User: The target is a regulator of ribonuclease activity B domain-containing protein from Pseudomonadota, or possibly one domain of it: MNARHTHDQDWPADADGDVFRRMQEDGFDFATPASIDFNVDFAEWPPSGELLSALAQRFNQVEVHEPDEYRGYISFIVSERVTYELVMSIQRLVSELAAPYGGICESWGVMQQP
The starting binder is a nanobody: EVQLVESGGGLVQPGGSLRLSCAASGFTISSYIMSWVRQAPGKGLEWIGRIFPDGARYYNPSLKSLVTISRDNSKNTLYLQMNSLRAEDTATYYCARSEGGSFYLGYWGQGTTVTVSS

Folding the sequences together gives this model.
Amino acid sequence: MNARHTHDQDWPADADGDVFRRMQEDGFDFATPASIDFNVDFAEWPPSGELLSALAQRFNQVEVHEPDEYRGYISFIVSERVTYELVMSIQRLVSELAAPYGGICESWGVMQQP
Amino acid sequence: EVQLVESGGGLVQPGGSLRLSCAASGFTISSYIMSWVRQAPGKGLEWIGRIFPDGARYYNPSLKSLVTISRDNSKNTLYLQMNSLRAEDTATYYCARSEGGSFYLGYWGQGTTVTVSS
């Protein structure tokens, strides 16, 4: 039991934990750093330059995606081993930074081969 | 069981347009983040775009002017409209369903191949 896919049923019973269980079922390689995409969504546009600067100091590839059919968003990338704790801590930190500007970070992802 | 079946691929001339379909079964597509991804021969995966349950759509900025994602909830089908196609758009196109409120693509279709050639 202890030698199975690094980490499995110990993830919390929430939406993000379900993603990690599915990643394990699919054979995702948790030991190799991956490019983890995060989106910051906004109810009102645009975000402040101060928020953009704060994100750029902490994260790579901070990109502004202007609204033109729906709402705008900001994306950024973290290159690390994917762990539940990392994903949740980044989403929490960024949501705290973005909240004064109406932003929230609650979606993340990694690309895997089909 | 969850299944995704892409269709609509084929040979198309440069400058042409094509609409791909993705028929979903085993779940309701409007309850999940749905994505289109492509892979050109010998290349890595390239994200095209995604549509959220509330209808919000996000696109790869380099493709935004060329593609439109839509869905028909009554047919449980996702669509990708592609315009102004060029040889570099030759690829296998996949639809995929995200898990949990994330962009992790837990379920993939088999893909449909688009070849852009004179």
What is the site like?

Model: It spans target helices carrying Val19, Arg22, Met23 and Asp26, strands carrying Asp37, Asn39 and Tyr73, and loops that include Asp41 and Ser107 through Pro114. Numbering runs sequentially along each chain, without an antibody scheme. All structures and shifts in binding here are computed, and none is confirmed by measurement.

User: What does Y104F do in the binder's CDR3?

Model: The starting template has no reliable pose, so Tyr104's partners are unknown. The mutant ranks worse. It is also poorly placed, leaving the cost of removing the hydroxyl unexplained.

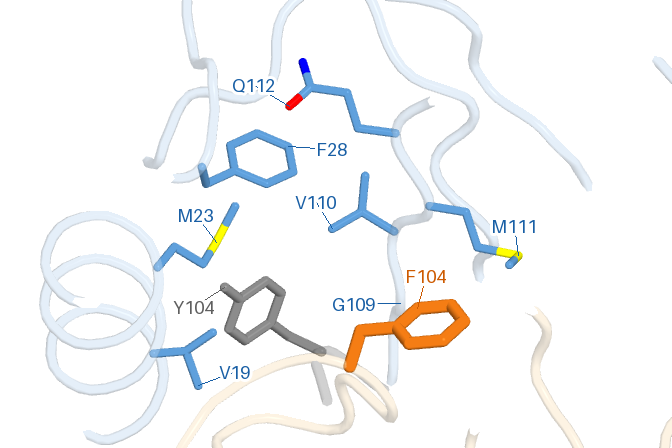
Y104F, with the old side chain gray, the new one orange, and target residues including Val19, Met23 and Gln112 blue. Here and below, any dashes link polar atoms that lie close in one sampled model; the discussion ignores those that don't recur across predictions.

User: And L105N next door?

Model: Leu105 has no assignable contacts either. The swap is predicted to weaken binding. No clear pose emerges to show why an amide serves less well than leucine.

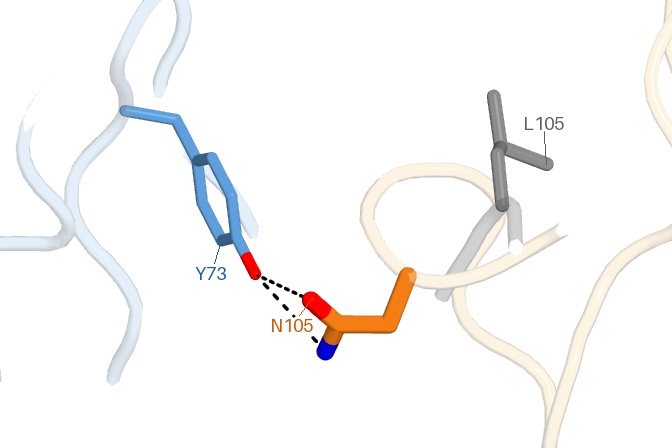
L105N near target Tyr73, with the old binder laid onto the new pose.

User: What about E99Q, in the same loop?

Model: What Glu99 touches is uncertain. This mutant ranks worse and remains unplaced. Glutamine is similar in size but neutral, so the charge may matter.

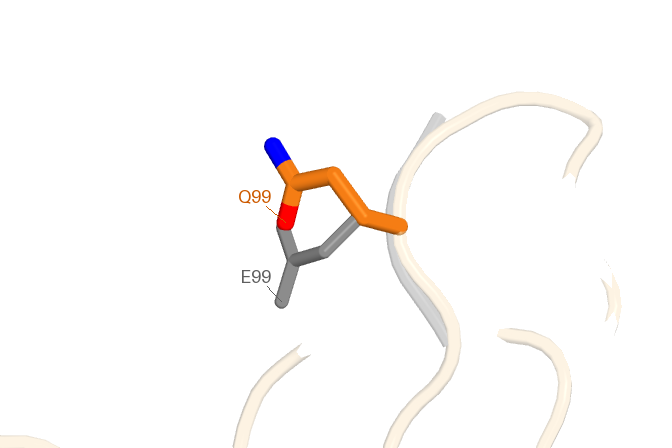
E99Q, with the old binder laid onto the new pose and no target residue close enough to draw.

User: How does L105T fare?

Model: Threonine replaces the same leucine, whose partners are still unknown, and is expected to reduce affinity. The pose is too uncertain to supply a reason.

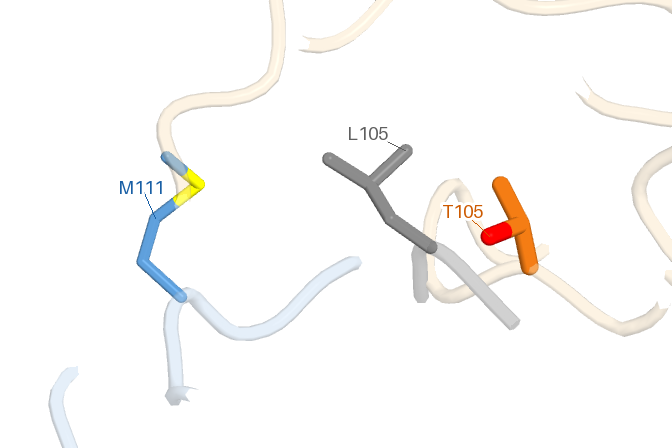
L105T beside target Met111.

User: What happens with Y107E?

Model: Binder Tyr107, at the end of CDR3, has no dependable contacts. The modelled interface improves, and this mutant becomes the template. A pose now emerges in which Glu107 forms a salt bridge with target Arg22, a pairing that probably helps anchor the loop.

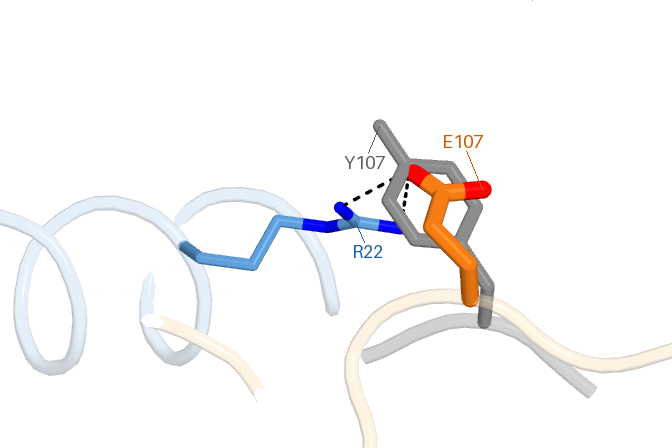
Y107E beside target Arg22.

User: And G106S on that template?

Model: Gly106 in CDR3 hydrogen-bonds through its backbone to target Arg22. The mutant ranks about the same, so glycine stays. Serine keeps the bond and rests against that arginine, while binder Trp108 loses contact with target Gln112, perhaps offsetting the gain.

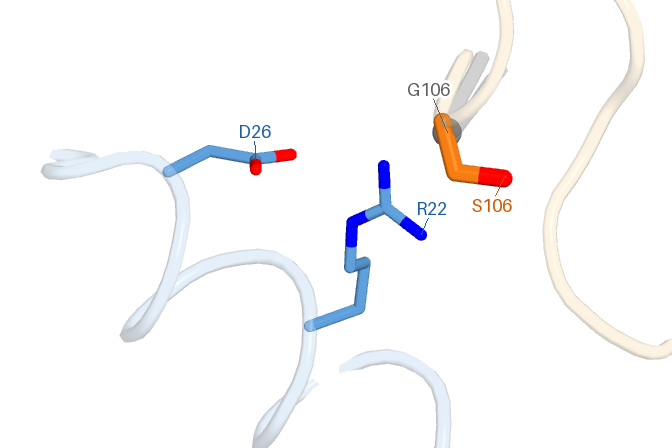
G106S with target Arg22 and Asp26.

User: What does L105S do?

Model: Binder Leu105 makes a backbone hydrogen bond to target Gln112. The swap is predicted to weaken binding sharply, and the pose becomes unreliable. Serine has the same backbone, so leucine's hydrophobic bulk may be what holds the loop in position.

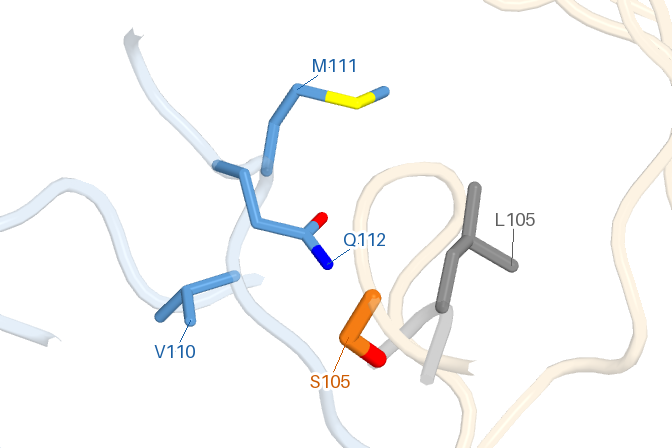
L105S laid onto the earlier pose, with target Val110, Met111 and Gln112.

User: How about E99R?

Model: Binder Glu99 lies against target Val19 and Arg22 and forms a salt bridge with the latter. The mutant ranks far worse. It has no settled pose, plausibly because a positive side chain now faces the target's arginine.

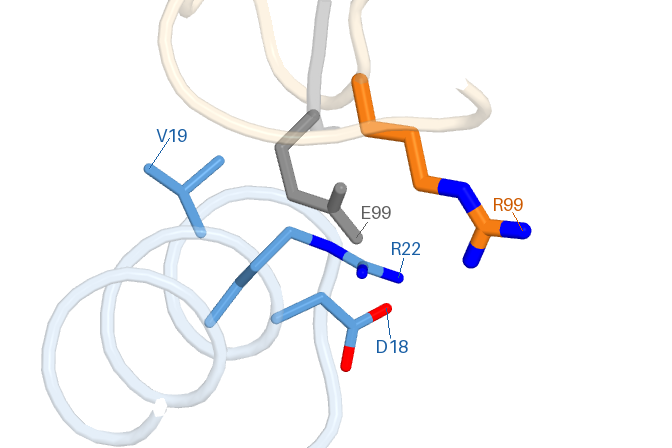
E99R with target Asp18, Val19 and Arg22.

User: And S98G?

Model: Ser98 in CDR3 makes no lasting contact with the target. The swap is expected to enhance affinity and joins the template. Glycine makes none either, though binder Phe52 now meets target Ser107. Added backbone freedom may let the loop settle differently.

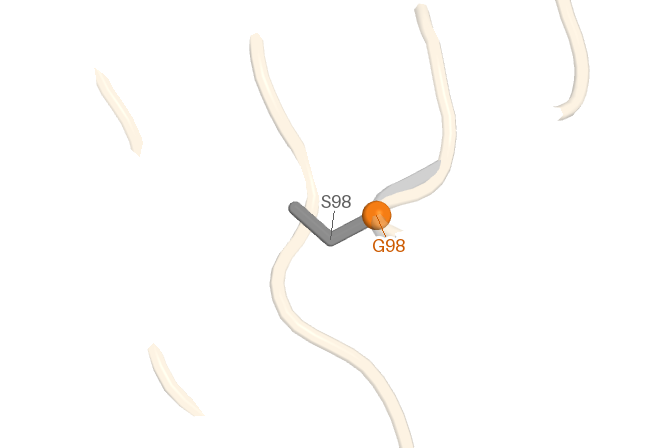
S98G, with no target residue close enough to draw.

User: What comes of G106A?

Model: Binder Gly106 still has its backbone bond to target Arg22. Predicted binding is essentially unchanged, and the template stays. Alanine retains the bond and adds packing against the arginine, possibly balanced by the loss of binder Leu105's bond to target Gln112.

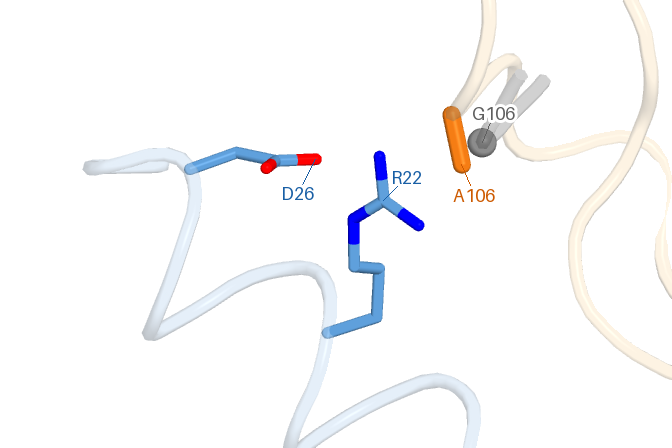
G106A with target Arg22 and Asp26.

User: What does L105N do on this template?

Model: Here binder Leu105 has its backbone bond to target Gln112. The modelled interface deteriorates greatly. As with serine, no convincing pose remains, suggesting that polar side chains cannot supply leucine's hydrophobic support.

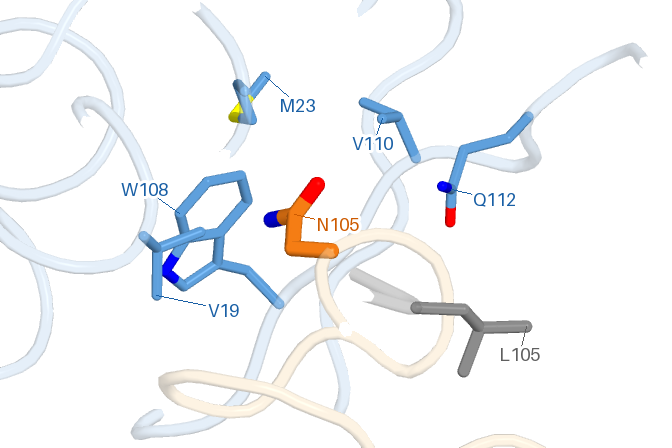
L105N laid onto the earlier pose, with target residues including Met23, Val110 and Gln112.

User: How does S102Y compare?

Model: Ser102 in CDR3 nestles against target Val19 and Trp108. The mutant ranks far worse and cannot be placed reliably. A tyrosine ring is probably too large for that space.

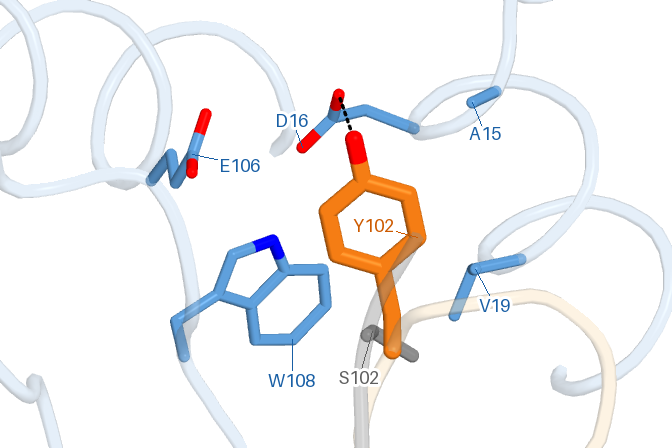
S102Y with target residues including Asp16, Val19 and Trp108.

User: What about Y58R, in CDR2?

Model: Binder Tyr58 hydrogen-bonds to target Asp41 and Arg71 and leans on target Tyr73. The swap is predicted to strengthen binding and is carried forward. Arginine keeps the Tyr73 contact, gives up Arg71, hydrogen-bonds to target Asn39 and forms a salt bridge with Asp41. Binder Lys64 also pairs with target Asp68. A long, positive side chain likely suits this acidic patch while preserving the packing.

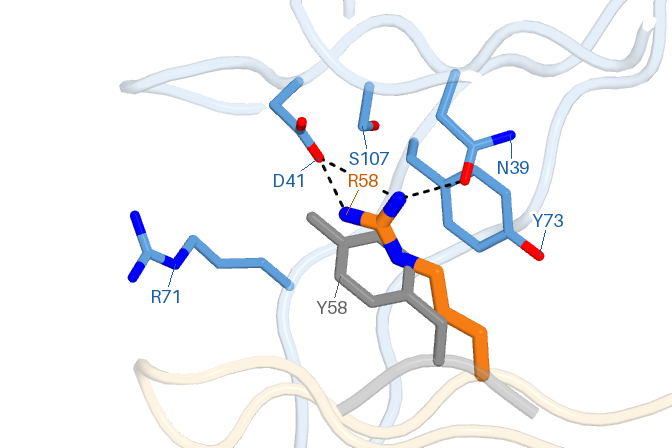
Y58R with target residues including Asn39, Asp41, Arg71 and Tyr73.

User: And G100L?

Model: Gly100 in CDR3 has no consistent target partner. The mutant ranks worse, although leucine reaches target Asp18 and binder Val37 meets target Met111. Covering a carboxylate with a hydrophobic group, or losing glycine's flexibility, may cost more than those contacts return.

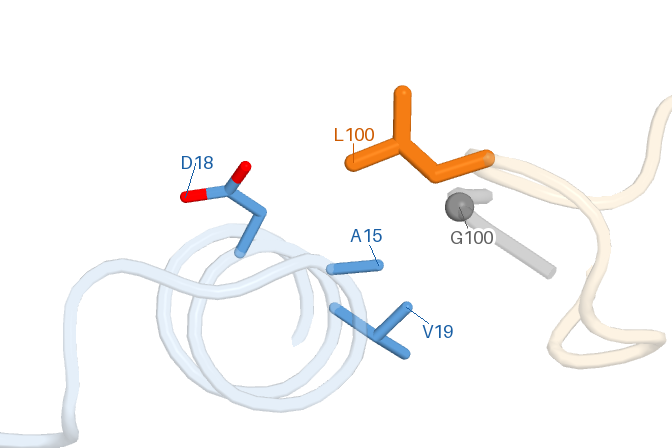
G100L with target Ala15, Asp18 and Val19.

User: What does G106A do on the current template?

Model: Binder Gly106 again offers just its backbone bond to target Arg22. This time the modelled interface improves, and alanine enters the template. It keeps the bond and presses against the arginine. Binder Val37 and Leu105 gain packing on target Met111, while Leu105 loses its bond to target Gln112. That packing may tip the balance, though the contacts do not explain why it appears once the binder carries Arg58.

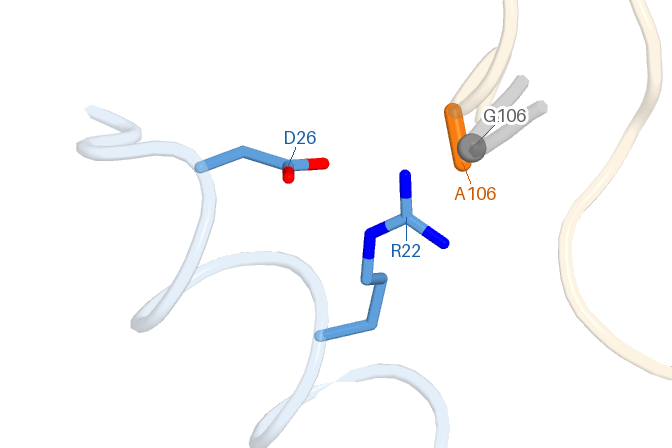
G106A beside target Arg22 and Asp26.

User: How about E99S?

Model: Binder Glu99 still touches target Val19 and pairs with target Arg22. The swap is expected to reduce affinity substantially. The pose becomes uncertain, presumably because serine has neither the reach nor the charge for those contacts.

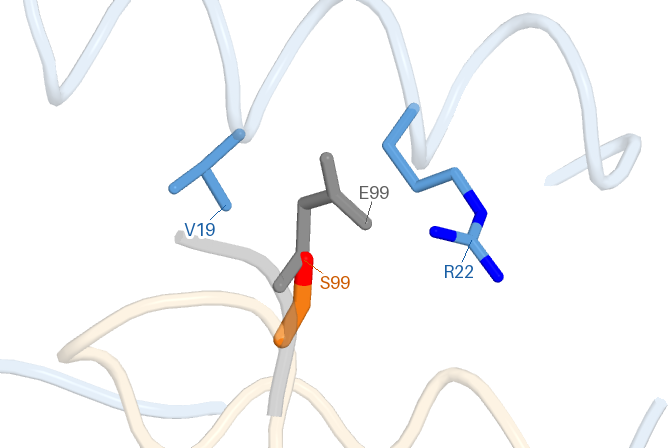
E99S with target Val19 and Arg22.

User: What happens with Y104S?

Model: Binder Tyr104 now sits among target Val19, Met23, Val110 and Gln112, hydrogen-bonding to target Asp26 and Gln112. The mutant ranks far worse and lacks a trustworthy pose. Serine is probably too small to fill this largely hydrophobic pocket or reach its polar partners.

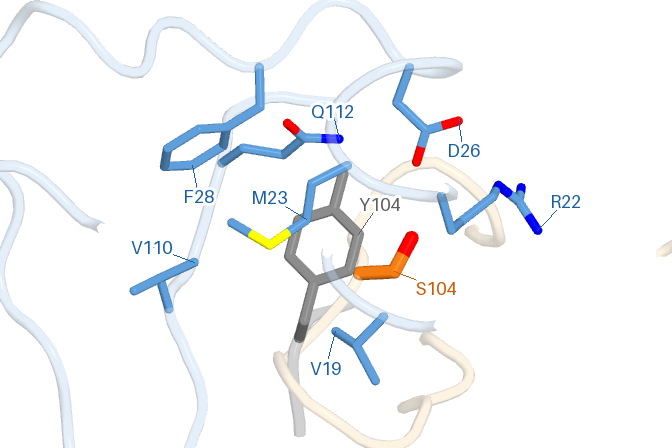
Y104S laid onto the earlier pose, with target residues including Val19, Met23, Asp26 and Gln112.

User: And E99D?

Model: This shortens the binder glutamate that contacts target Val19 and bridges to target Arg22. The modelled interface deteriorates markedly. Aspartate keeps the salt bridge but loses the packing on both residues, and binder Ala106 loses its backbone bond to Arg22. New contacts from binder Arg58 to target Asn39 and binder Leu105 to target Gln112 do not compensate. Length seems to matter as well as charge.

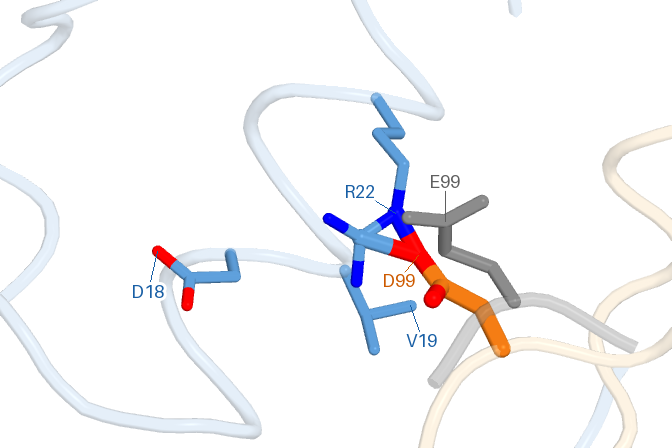
E99D with target Asp18, Val19 and Arg22.

User: What does F52S do?

Model: Phe52 in CDR2 only grazes target Asn39. The swap is predicted to weaken binding greatly. Serine has no persistent target contact, while binder Arg50 gains a hydrogen bond to that asparagine. The contacts do not explain so large a drop, though the ring may support the binder's own loops.

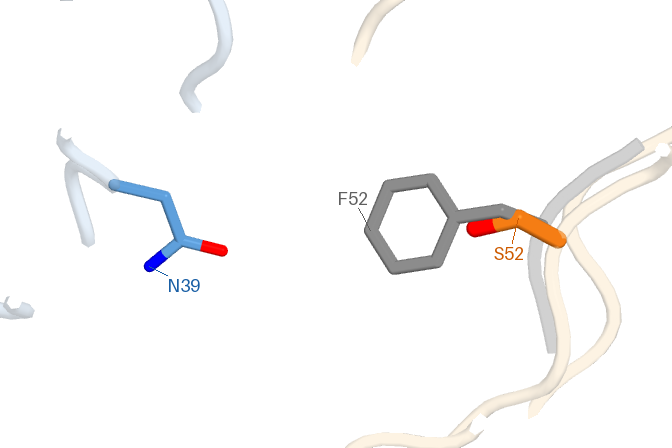
F52S beside target Asn39.

User: Which design ranks best overall?

Model: The template carrying Y58R, S98G, G106A and Y107E ranks far better than the start, with moderate confidence in its predicted interface. Its sequence is: EVQLVESGGGLVQPGGSLRLSCAASGFTISSYIMSWVRQAPGKGLEWIGRIFPDGARRYNPSLKSLVTISRDNSKNTLYLQMNSLRAEDTATYYCARGEGGSFYLAEWGQGTTVTVSS

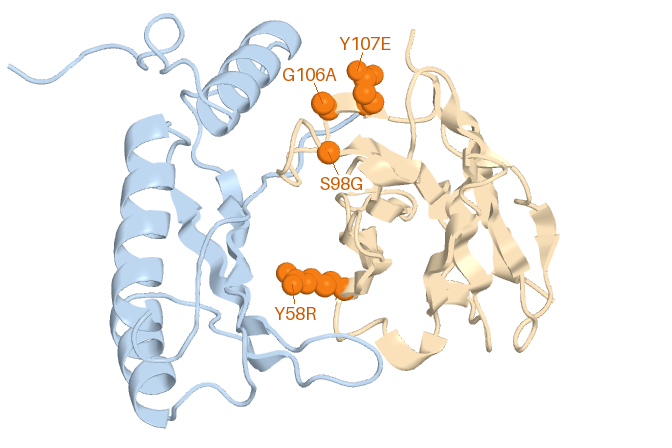
The whole final complex, with the target pale blue, the binder pale orange, and side chains that differ from the start as orange spheres.

User: What does this target want from a binder?

Model: The predictions favor surrounding target Arg22 with glutamates at binder positions 99 and 107, along with a backbone hydrogen bond from 106, where alanine's benefit depends on the template. They favor tyrosine at binder 104, for both its ring and its hydroxyl, leucine at 105 against target Met111, and arginine at 58 facing target Asp41. The binder also does best with glycine at 98 and 100, a small serine at 102 and phenylalanine at 52.

Other modelled contacts are untested by swaps. Binder Phe103 lies across target Asp37, Asn39 and Ser107 through Gly109, and the binder's hydrophobic framework residues Val37, Leu45, Trp47 and Trp108 gather around target Met111.

On the binder, the predictions argue against shortening the side chain at 99 or removing or reversing its negative charge, placing polar residues at 105, adding bulk at 100 or 102, and trading the rings at 52 or 104 for serine.